A nanobody against a flavin reductase

A tryptophan, set on a strand just after a short arginine-glycine loop, was the most distinctive residue of the site on this target, a flavin reductase family protein from Chloroflexota. Beside it ran a longer loop rich in acidic residues. All structures and outcomes described here were computed, and none was tested by experiment.

Target sequence: MKQGGAMSQVDGQSFKNILACWTAGITVVSVASRGDWQAITVNSFASVSMQPPFIVLNIANRLDIAAYIRREKHFAISILSDQQLELGKRFAGYYDHLRENRFEGLDCETSALGDPIIDESMAWLSCELQQRIDVGENSMILGKVVEGGWTDDKLPLLYHNRQWGVFQSQEDK

Starting nanobody: QVQLVESGGGLVQAGGSLRLSCAASGFTRTNYAMYWYRQAPGKEREWVAAIGSGGSYIEYADSVKGRFTISRDNAKNTVYLQMNSLKPEDTAVYYCYVQQSGKYWGQGTQVTVSA

Folding the sequences together gives this model.
């Protein structure tokens, strides 16, 4: 290392600005524990492996849902469509009046493992917790997919540059 | 209208058995987990057992494992709790519970276990 060279530093605001350049789909991660439902909007979802079918997501450790996933060792993921902006905002905490029950007014089918699934989503997955890795204030959650469903006729809800958005294909050019 | 109706409670001597039933109606969904809770006099409600819609997801509180068995009949929208080897500390009002858009409780059925 050269004398006078700076070590690379990324402060919190610069890191947030960098990450804002990355576009993500929107999911709702949900779990039931003894009949109490918890869910949170997550955009850190990604596939890991097709065989076995694994996905990964990140959850802040301070959230009740993180404790529920640790205890129950299962959860569901609903991939939201562009018609579900209000649900994306609801589970991201935009509506203080729903703080005590974010499922108020929402009935849900449940997975075979008992976790609520958001209606009319583009797709959903039911997962068993495979591994959890603490990383600073968050946990990285590796899930083994054991059940799921999807439909062809919906477009995704997106998040980019701190804004909610919709997908527009460029393939027809 | 959502309804949960428990039945099958009663008075039984320690070591005896009871079978509770909970009939569910009025839910808009067909696949939902169902739960048993109980509340002893002067105590908070506590979770007892859970069963998923397909019947393969089943959990019990440690205090009842090996003695209680939860099951369901989806054709009748009914969940059961078979309680064996009953102890006086099992004395409580037993409640059926479902969460959906709200948290729905039945009216409860009394179970009394005499020494």
């Amino acid at each position: 290392m050269k004398q006078g060279g700076a070590m690379s530093q990324v402060d919190g605001q610069s890191f947030k600005n960098i990450l804002a350049c990355w576009t993500a789909g929107i999911t709702v991660v949900s779990v039931a524990s003894r009949g109490d439902w918890q869910a949170i909007t997550v955009n850190s979802f990604a596939s890991v492996s097709m065989q076995p079918p694994f996905i990964v997501l990140n959850i802040a450790n301070r959230l009740d849902i993180a404790a529920y996933i640790r205890r129950e060792k299962h959860f569901a993921i609903s991939i939201l469509s562009d018609q579900q902006l209000e649900l994306g905002k609801r589970f991201a905490g935009y509506y203080d009046h729903l703080r005590e029950n974010r499922f108020e007014g929402l009935d849900c089918e449940t997975s075979a493992l008992g976790d609520p699934i958001i209606d009319e989503s583009m797709a959903w997955l039911s997962c068993e917790l495979q591994q959890r890795i603490d990383v600073g204030e968050n946990s990285m959650i590796l899930g083994k997919v054991v059940e799921g469903g999807w439909t062809d006729d919906k477009l995704p809800l997106l998040y980019h540059n701190r804004q909610w958005g919709v997908f527009q294909s460029q393939e027809d050019k | 209208q959502v309804q949960l109706v428990e039945s099958g409670g009663g008075l039984v001597q320690a070591g005896g058995s009871l079978r509770l039933s909970c009939a569910a109606s009025g839910f808009t969904r067909t696949n939902y987990a169902m739960y048993w809770y109980r509340q002893a006099p002067g105590k908070e409600r506590e979770w007892v057992a859970a069963i998923g819609s397909g019947g393969s997801y089943i959990e019990y509180a440690d205090s009842v494992k090996g003695r209680f068995t939860i099951s369901r009949d989806n054709a009748k929208n009914t969940v059961y709790l078979q309680m064996n080897s009953l102890k006086p500390e099992d004395t409580a009002v037993y409640y059926c519970y479902v969460q959906q858009s709200g948290k729905y409780w039945g009216q409860g059925t009394q179970v009394t276990v005499s020494a």

Residues are numbered sequentially along each chain, without an antibody numbering scheme. Each variant was made from, and compared with, the best design so far, called the template.

1. Y35A removed a tyrosine from the binder's CDR1 that had packed against target R34 and G35 and hydrogen-bonded to the G35 backbone. With this mutation, predicted affinity for the target rose. The alanine hardly reached either residue, but binder A50 now lay against R34, binder R29 formed a salt bridge with target E109, and binder Y97 bonded to target D36. Binder N31 lost backbone bonds. The gain may have come from the neighbours settling differently once the ring was gone. Y35A was carried forward.

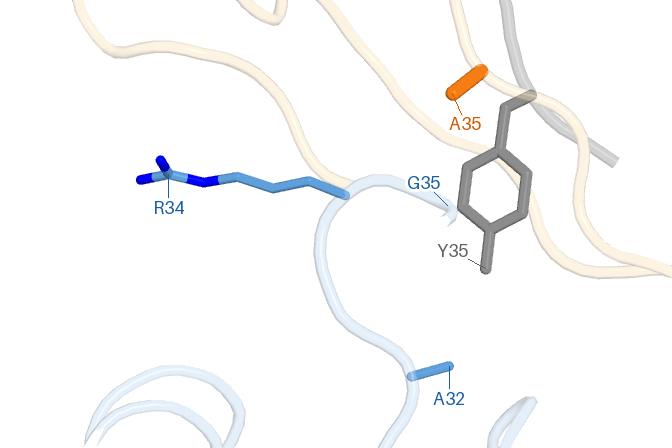
Y35A beside target A32, R34 and G35, with the old side chain gray, the new one orange and target residues blue. Throughout, dashed lines are the polar contacts of just the one model drawn; the description keeps to bonds found in a majority of the models.

2. R29K changed a CDR1 arginine that had rested on target D107, bonded to its backbone and formed salt bridges with E109 and D119. The R29K form was predicted to grip the target more tightly. Lysine kept the D119 bridge and lay along D107, C108 and E109, while binder N31 recovered its backbone bonds to target E109 and T110. Binder K103 lost its bridge to target D36. The slimmer cation probably suited the acidic loop while letting the CDR1 main chain approach it. R29K joined the template.

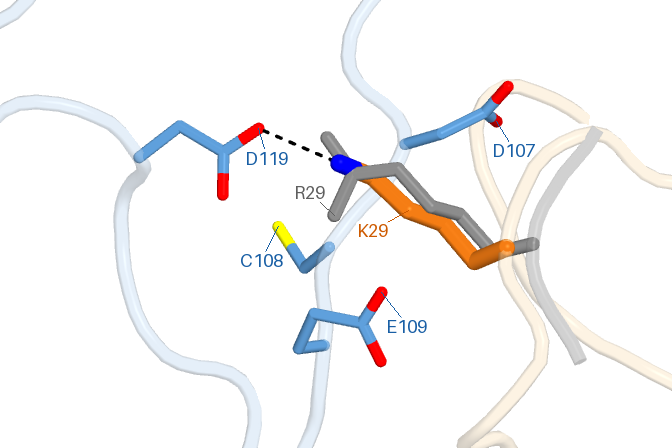
R29K with target D107, C108, E109 and D119.

3. A35V enlarged the CDR1 alanine that only grazed target R34 and G35. The modelled interaction lost strength against the template. Valine did pack on R34, but in the binder's CDR2, S56 lost its bond to the target A112 backbone and Y57 left target L113. A side chain branched so near the main chain may have shifted the binder without offering a polar bond in return. Alanine was retained.

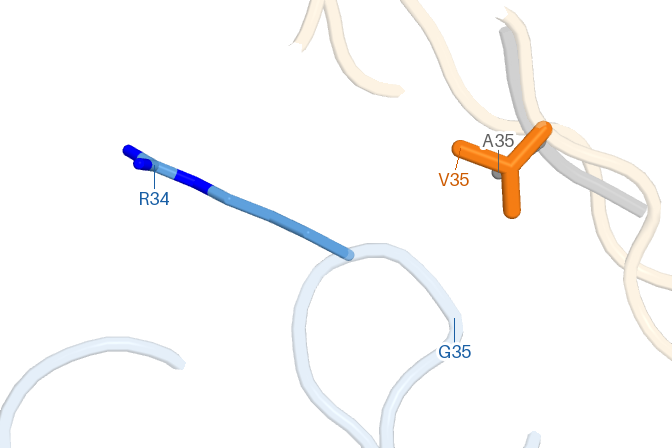
A35V with target R34 and G35.

4. G102Y placed a ring on a CDR3 glycine that had made only glancing contact with target N101. Predicted binding was essentially flat. The tyrosine merely brushed target N101 and E104, suggesting that this position lay at the rim, where bulk was tolerated but had little to bury. The template was unchanged.

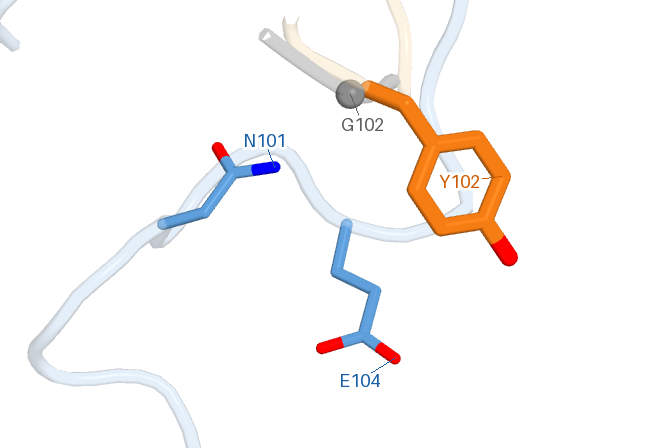
G102Y with target N101 and E104.

5. G52I and S56I in CDR2 were combined with Q99R in CDR3. G52 had no stable contact, S56 bonded to the target A112 backbone, and Q99 packed on target W37 while bonding to its backbone and to target N101. Computed affinity turned out much lower. I52 reached target G114 and R99 formed a salt bridge with target D36, but the bonds to the A112 and W37 backbones disappeared, and CDR1 loosened from target D107 and E109. The loss could not be assigned to any one mutation, and all were discarded.

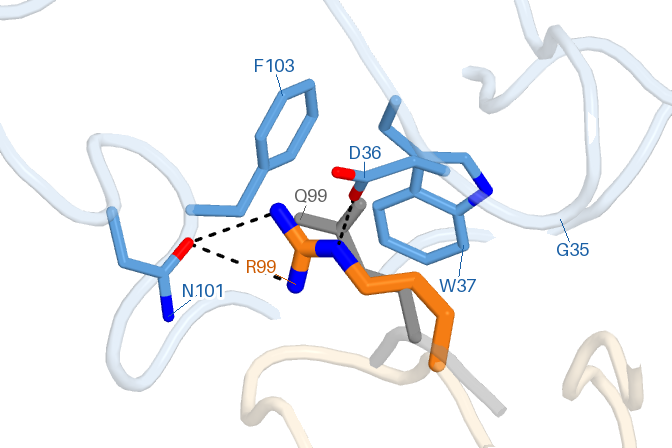
Q99R with target G35, D36, W37, N101 and F103.

6. Q99M alone replaced the glutamine that bonded to target N101 and the W37 backbone. In this variant, predicted recognition of the target was poorer than in the template. Methionine packed against target D36, W37 and F103 but made neither hydrogen bond, and binder T28 lost its bond to target D107. Despite the aromatic neighbours, the position seemed to need a polar tip. Glutamine stayed.

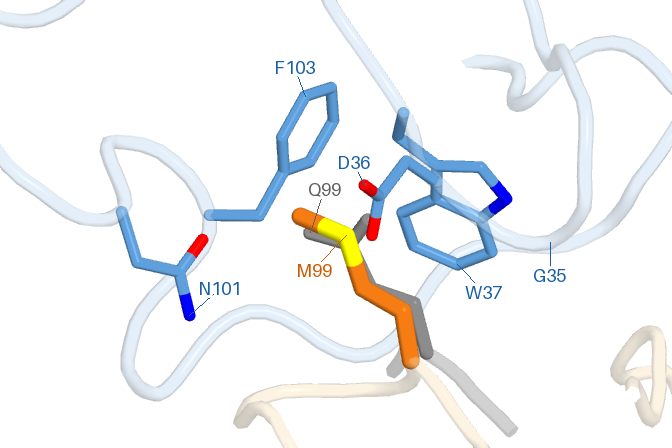
Q99M with target G35, D36, W37, N101 and F103.

7. S101A removed the hydroxyl from a CDR3 serine that lay on target G105 and L106, bonded to D107 through its side chain, and bonded to target N101, L106 and D107 through its backbone. With alanine in place, predicted affinity held. Only the side-chain bond was lost, so the main chain and the close fit probably did most of the work. The mutation was not adopted.

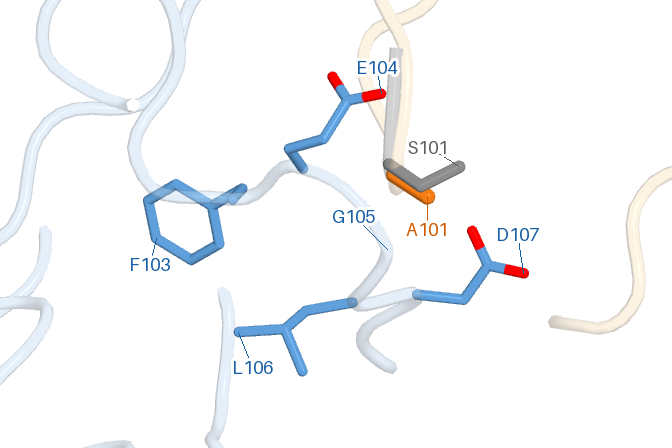
S101A with target F103, E104, G105, L106 and D107.

8. N31E, A50R and Y97R introduced charges into CDR1, CDR2 and CDR3, respectively. N31 had bonded to target E109 and T110, A50 had grazed target G35, and Y97 had packed on G35 and D36 and bonded to D36. This form was predicted to grip far less tightly. No reliable binding arrangement emerged, so new contacts could not be read. Glutamate may have been repelled by E109, or the arginines by target R34, but these effects were not separated. The template stood.

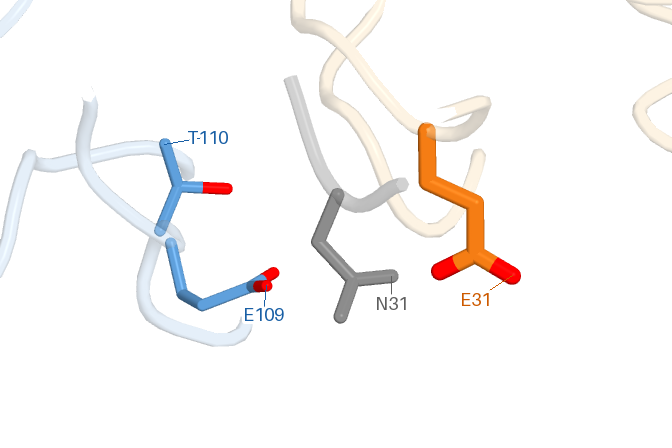
N31E, with the variant laid onto the earlier design's pose, near target E109 and T110.

9. S56Y and E59Y in CDR2 accompanied Y97S in CDR3. S56 had bonded to the target A112 backbone, E59 had sat near the like charge of target E72, and Y97 had covered target G35 and D36. The modelled interaction lost a great deal of strength. Again the binder could not be placed with confidence, and any benefit from removing the charge repulsion was hidden. Both this variant and the previous one lacked Y97, which suggested, without proving, that its ring mattered. None of the mutations was kept.

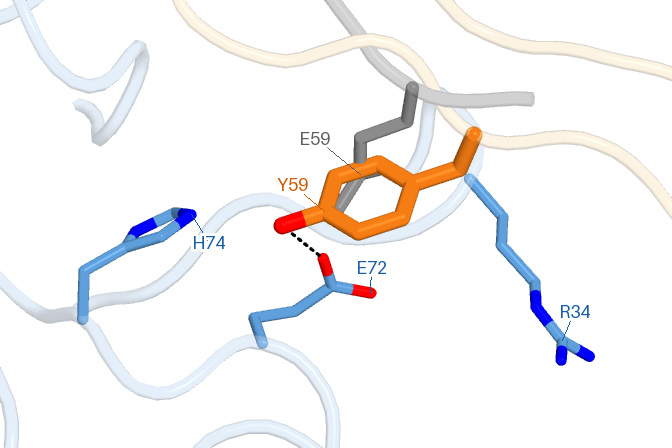
E59Y with target R34, E72 and H74.

10. Y32F took the hydroxyl off a CDR1 tyrosine that scarcely touched target T110. Binding was predicted to stay about level. Phenylalanine made the same faint contact, so the hydroxyl appeared dispensable. Binder S56 and Y57 lost contacts with target A112 and G114 at no evident cost. Tyrosine remained in the template.

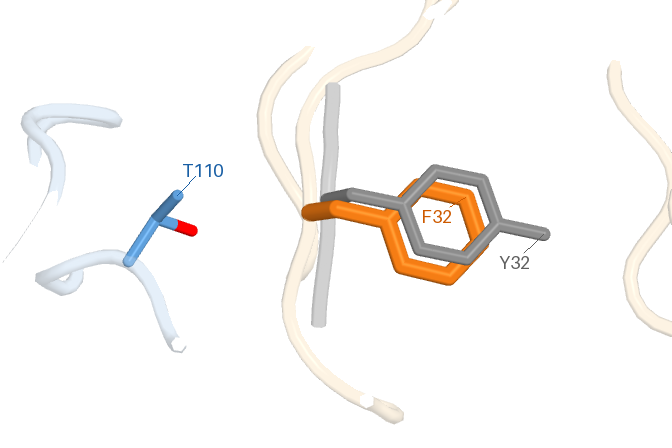
Y32F with target T110.

11. S101Y put a large ring in place of the CDR3 serine nestled against target G105, L106 and D107. Predicted affinity turned out lower. Tyrosine packed on all of them but lost the bonds to target N101 and D107, and binder T28 and N31 also lost bonds to the long loop. Since alanine had been tolerated, bulk was the likelier cause than the missing serine hydroxyl. Serine was kept.

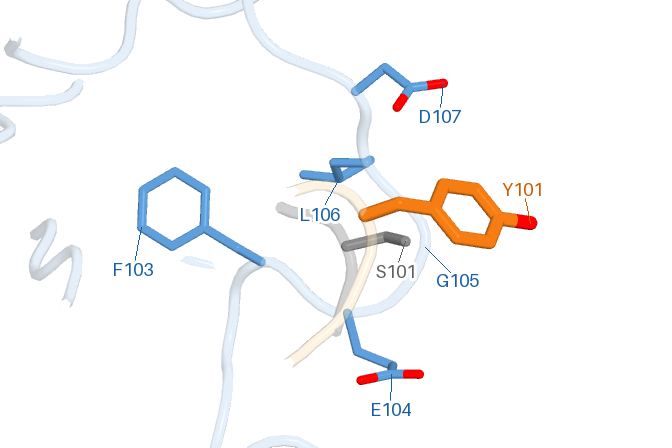
S101Y with target F103, E104, G105, L106 and D107.

12. N31H, S56V and G102T altered CDR1, CDR2 and CDR3 together. N31 had bonded to target E109 and T110, largely through its backbone, S56 had bonded to the target A112 backbone in the template, and G102 had skimmed target N101. Predicted recognition improved over the template. Histidine preserved the bonds of the asparagine, while V56 and T102 made only faint contacts, and binder Q99 lost its bond to target N101. The contacts did not explain the gain, and no single mutation could be credited. All three entered the template.

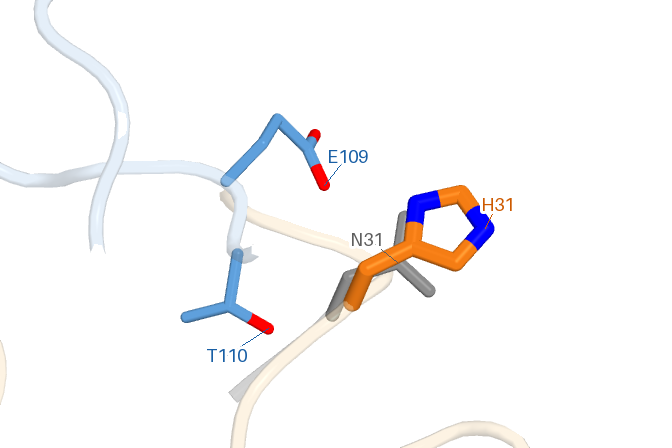
N31H with target E109 and T110.

13. Y32Q replaced the CDR1 ring at the edge of target T110 with a flexible amide. With this mutation, computed affinity fell. Glutamine found no lasting contact, and although binder S53 gained a bond to T110, binder H31 lost bonds to target E109 and T110. Given that phenylalanine had been tolerated, the ring probably supported the shape of CDR1. The mutation was dropped.

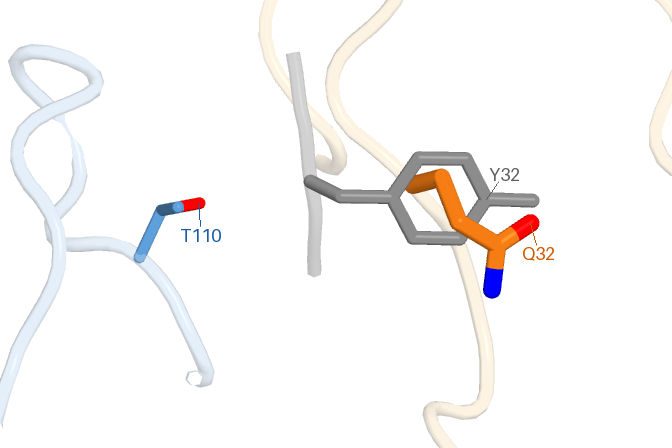
Y32Q with target T110.

14. A35Y returned the original tyrosine to CDR1, where alanine barely reached target R34 and G35. The A35Y form was predicted to grip more tightly. The ring again packed on both residues and bonded to the G35 backbone. Binder Y97 shifted from target D36 to that same backbone, and binder Q99 gained packing on G35. Removing this tyrosine had helped in the starting design, so its value apparently depended on the mutations acquired since. A35Y was carried forward.

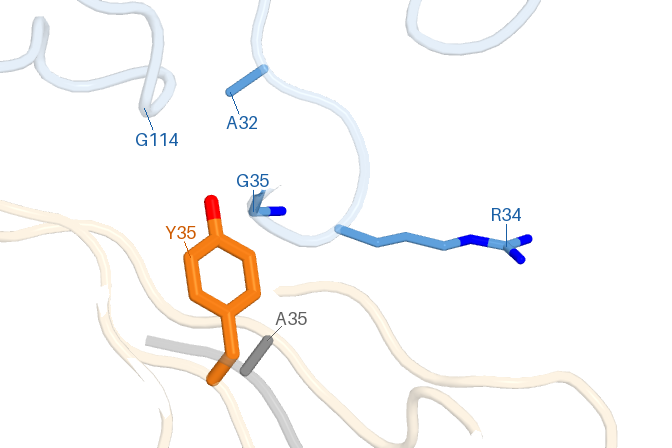
A35Y with target A32, R34, G35 and G114.

15. H31R, V56S and Q99R were introduced together. H31 had bonded to target E109 and T110, V56 now had no stable contact, and Q99 had packed along target G35, D36 and W37 and bonded to the W37 backbone. The modelled interaction kept roughly the strength of the template. R31 retained the backbone bonds and formed a salt bridge with target E147, R99 formed one with target D36, and S56 remained unengaged. The new bridges may have been offset by the lost bonds to the W37 backbone and between binder T28 and target D107. Q99R was thus tolerated in this combination, but the template did not change.

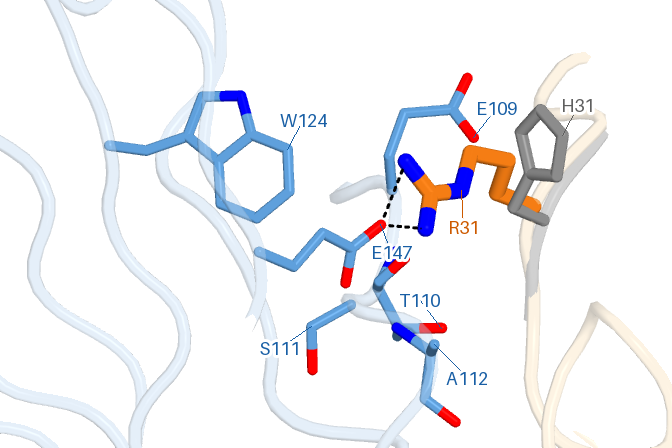
H31R with target E109, T110, S111, A112, W124 and E147.

16. A33P put proline at a CDR1 position that lightly touched target T110 and G114. Predicted binding went down. Proline packed on both residues, yet binder T28 lost its bond to target D107. Its constrained backbone may have strained CDR1 by more than the packing repaid. Alanine was retained.

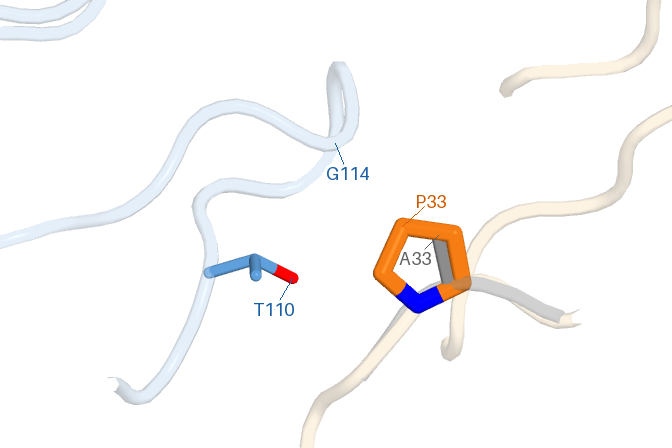
A33P with target T110 and G114.

17. Y57S shortened the CDR2 tyrosine that packed on target L113. Computed affinity turned out lower. Serine still touched L113 and no other change was apparent, so the contacts gave no clear explanation. A small polar group presumably covered the leucine less well than a ring did. Tyrosine stayed.

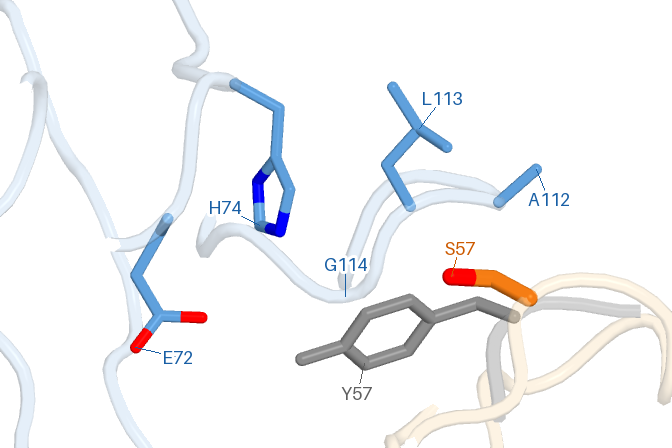
Y57S with target E72, H74, A112, L113 and G114.

The best design was variant 14, which differed from the start by R29K, N31H, S56V and G102T. It was predicted to bind far better than the starting nanobody, and its interface was modelled with confidence.

Final nanobody: QVQLVESGGGLVQAGGSLRLSCAASGFTKTHYAMYWYRQAPGKEREWVAAIGSGGVYIEYADSVKGRFTISRDNAKNTVYLQMNSLKPEDTAVYYCYVQQSTKYWGQGTQVTVSA

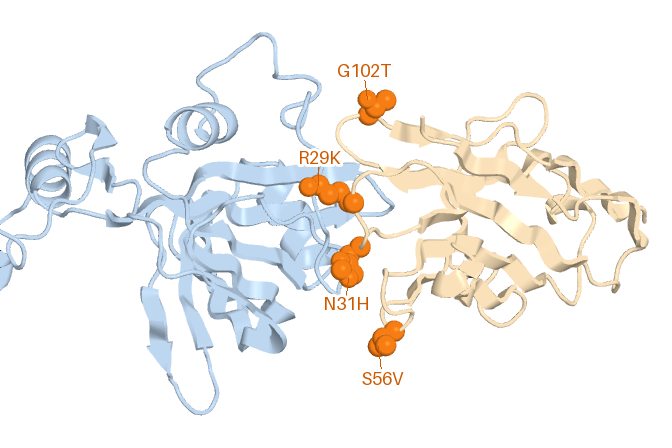
The final complex, with the target pale blue, the binder pale orange and the side chains that differ from the start as orange spheres.

The predictions favored a binder that held the target's long acidic loop, largely through main-chain hydrogen bonds. Binder position 31 paired with target E109 and T110, while Q100 and position 101 engaged the stretch from G105 to C108. Position 101 suited a small residue, serine or alanine, and position 29 did better with lysine than arginine opposite target D119. An aromatic ring at 32 appeared to support CDR1, where T28 bonded to target D107.

Around target R34 to W37, the predictions favored tyrosine at binder position 97, a polar side chain such as glutamine at 99, and, in the final context, tyrosine at 35. Framework residues Y37 and W47 met target R34, K103 paired with target D36, and Y57 covered target L113. The models disfavored valine at 35, methionine at 99, tyrosine at 101, proline at 33, glutamine at 32, serine at 57 and the combinations that removed Y97. Extra packing was generally a poor trade when it cost hydrogen bonds to the target.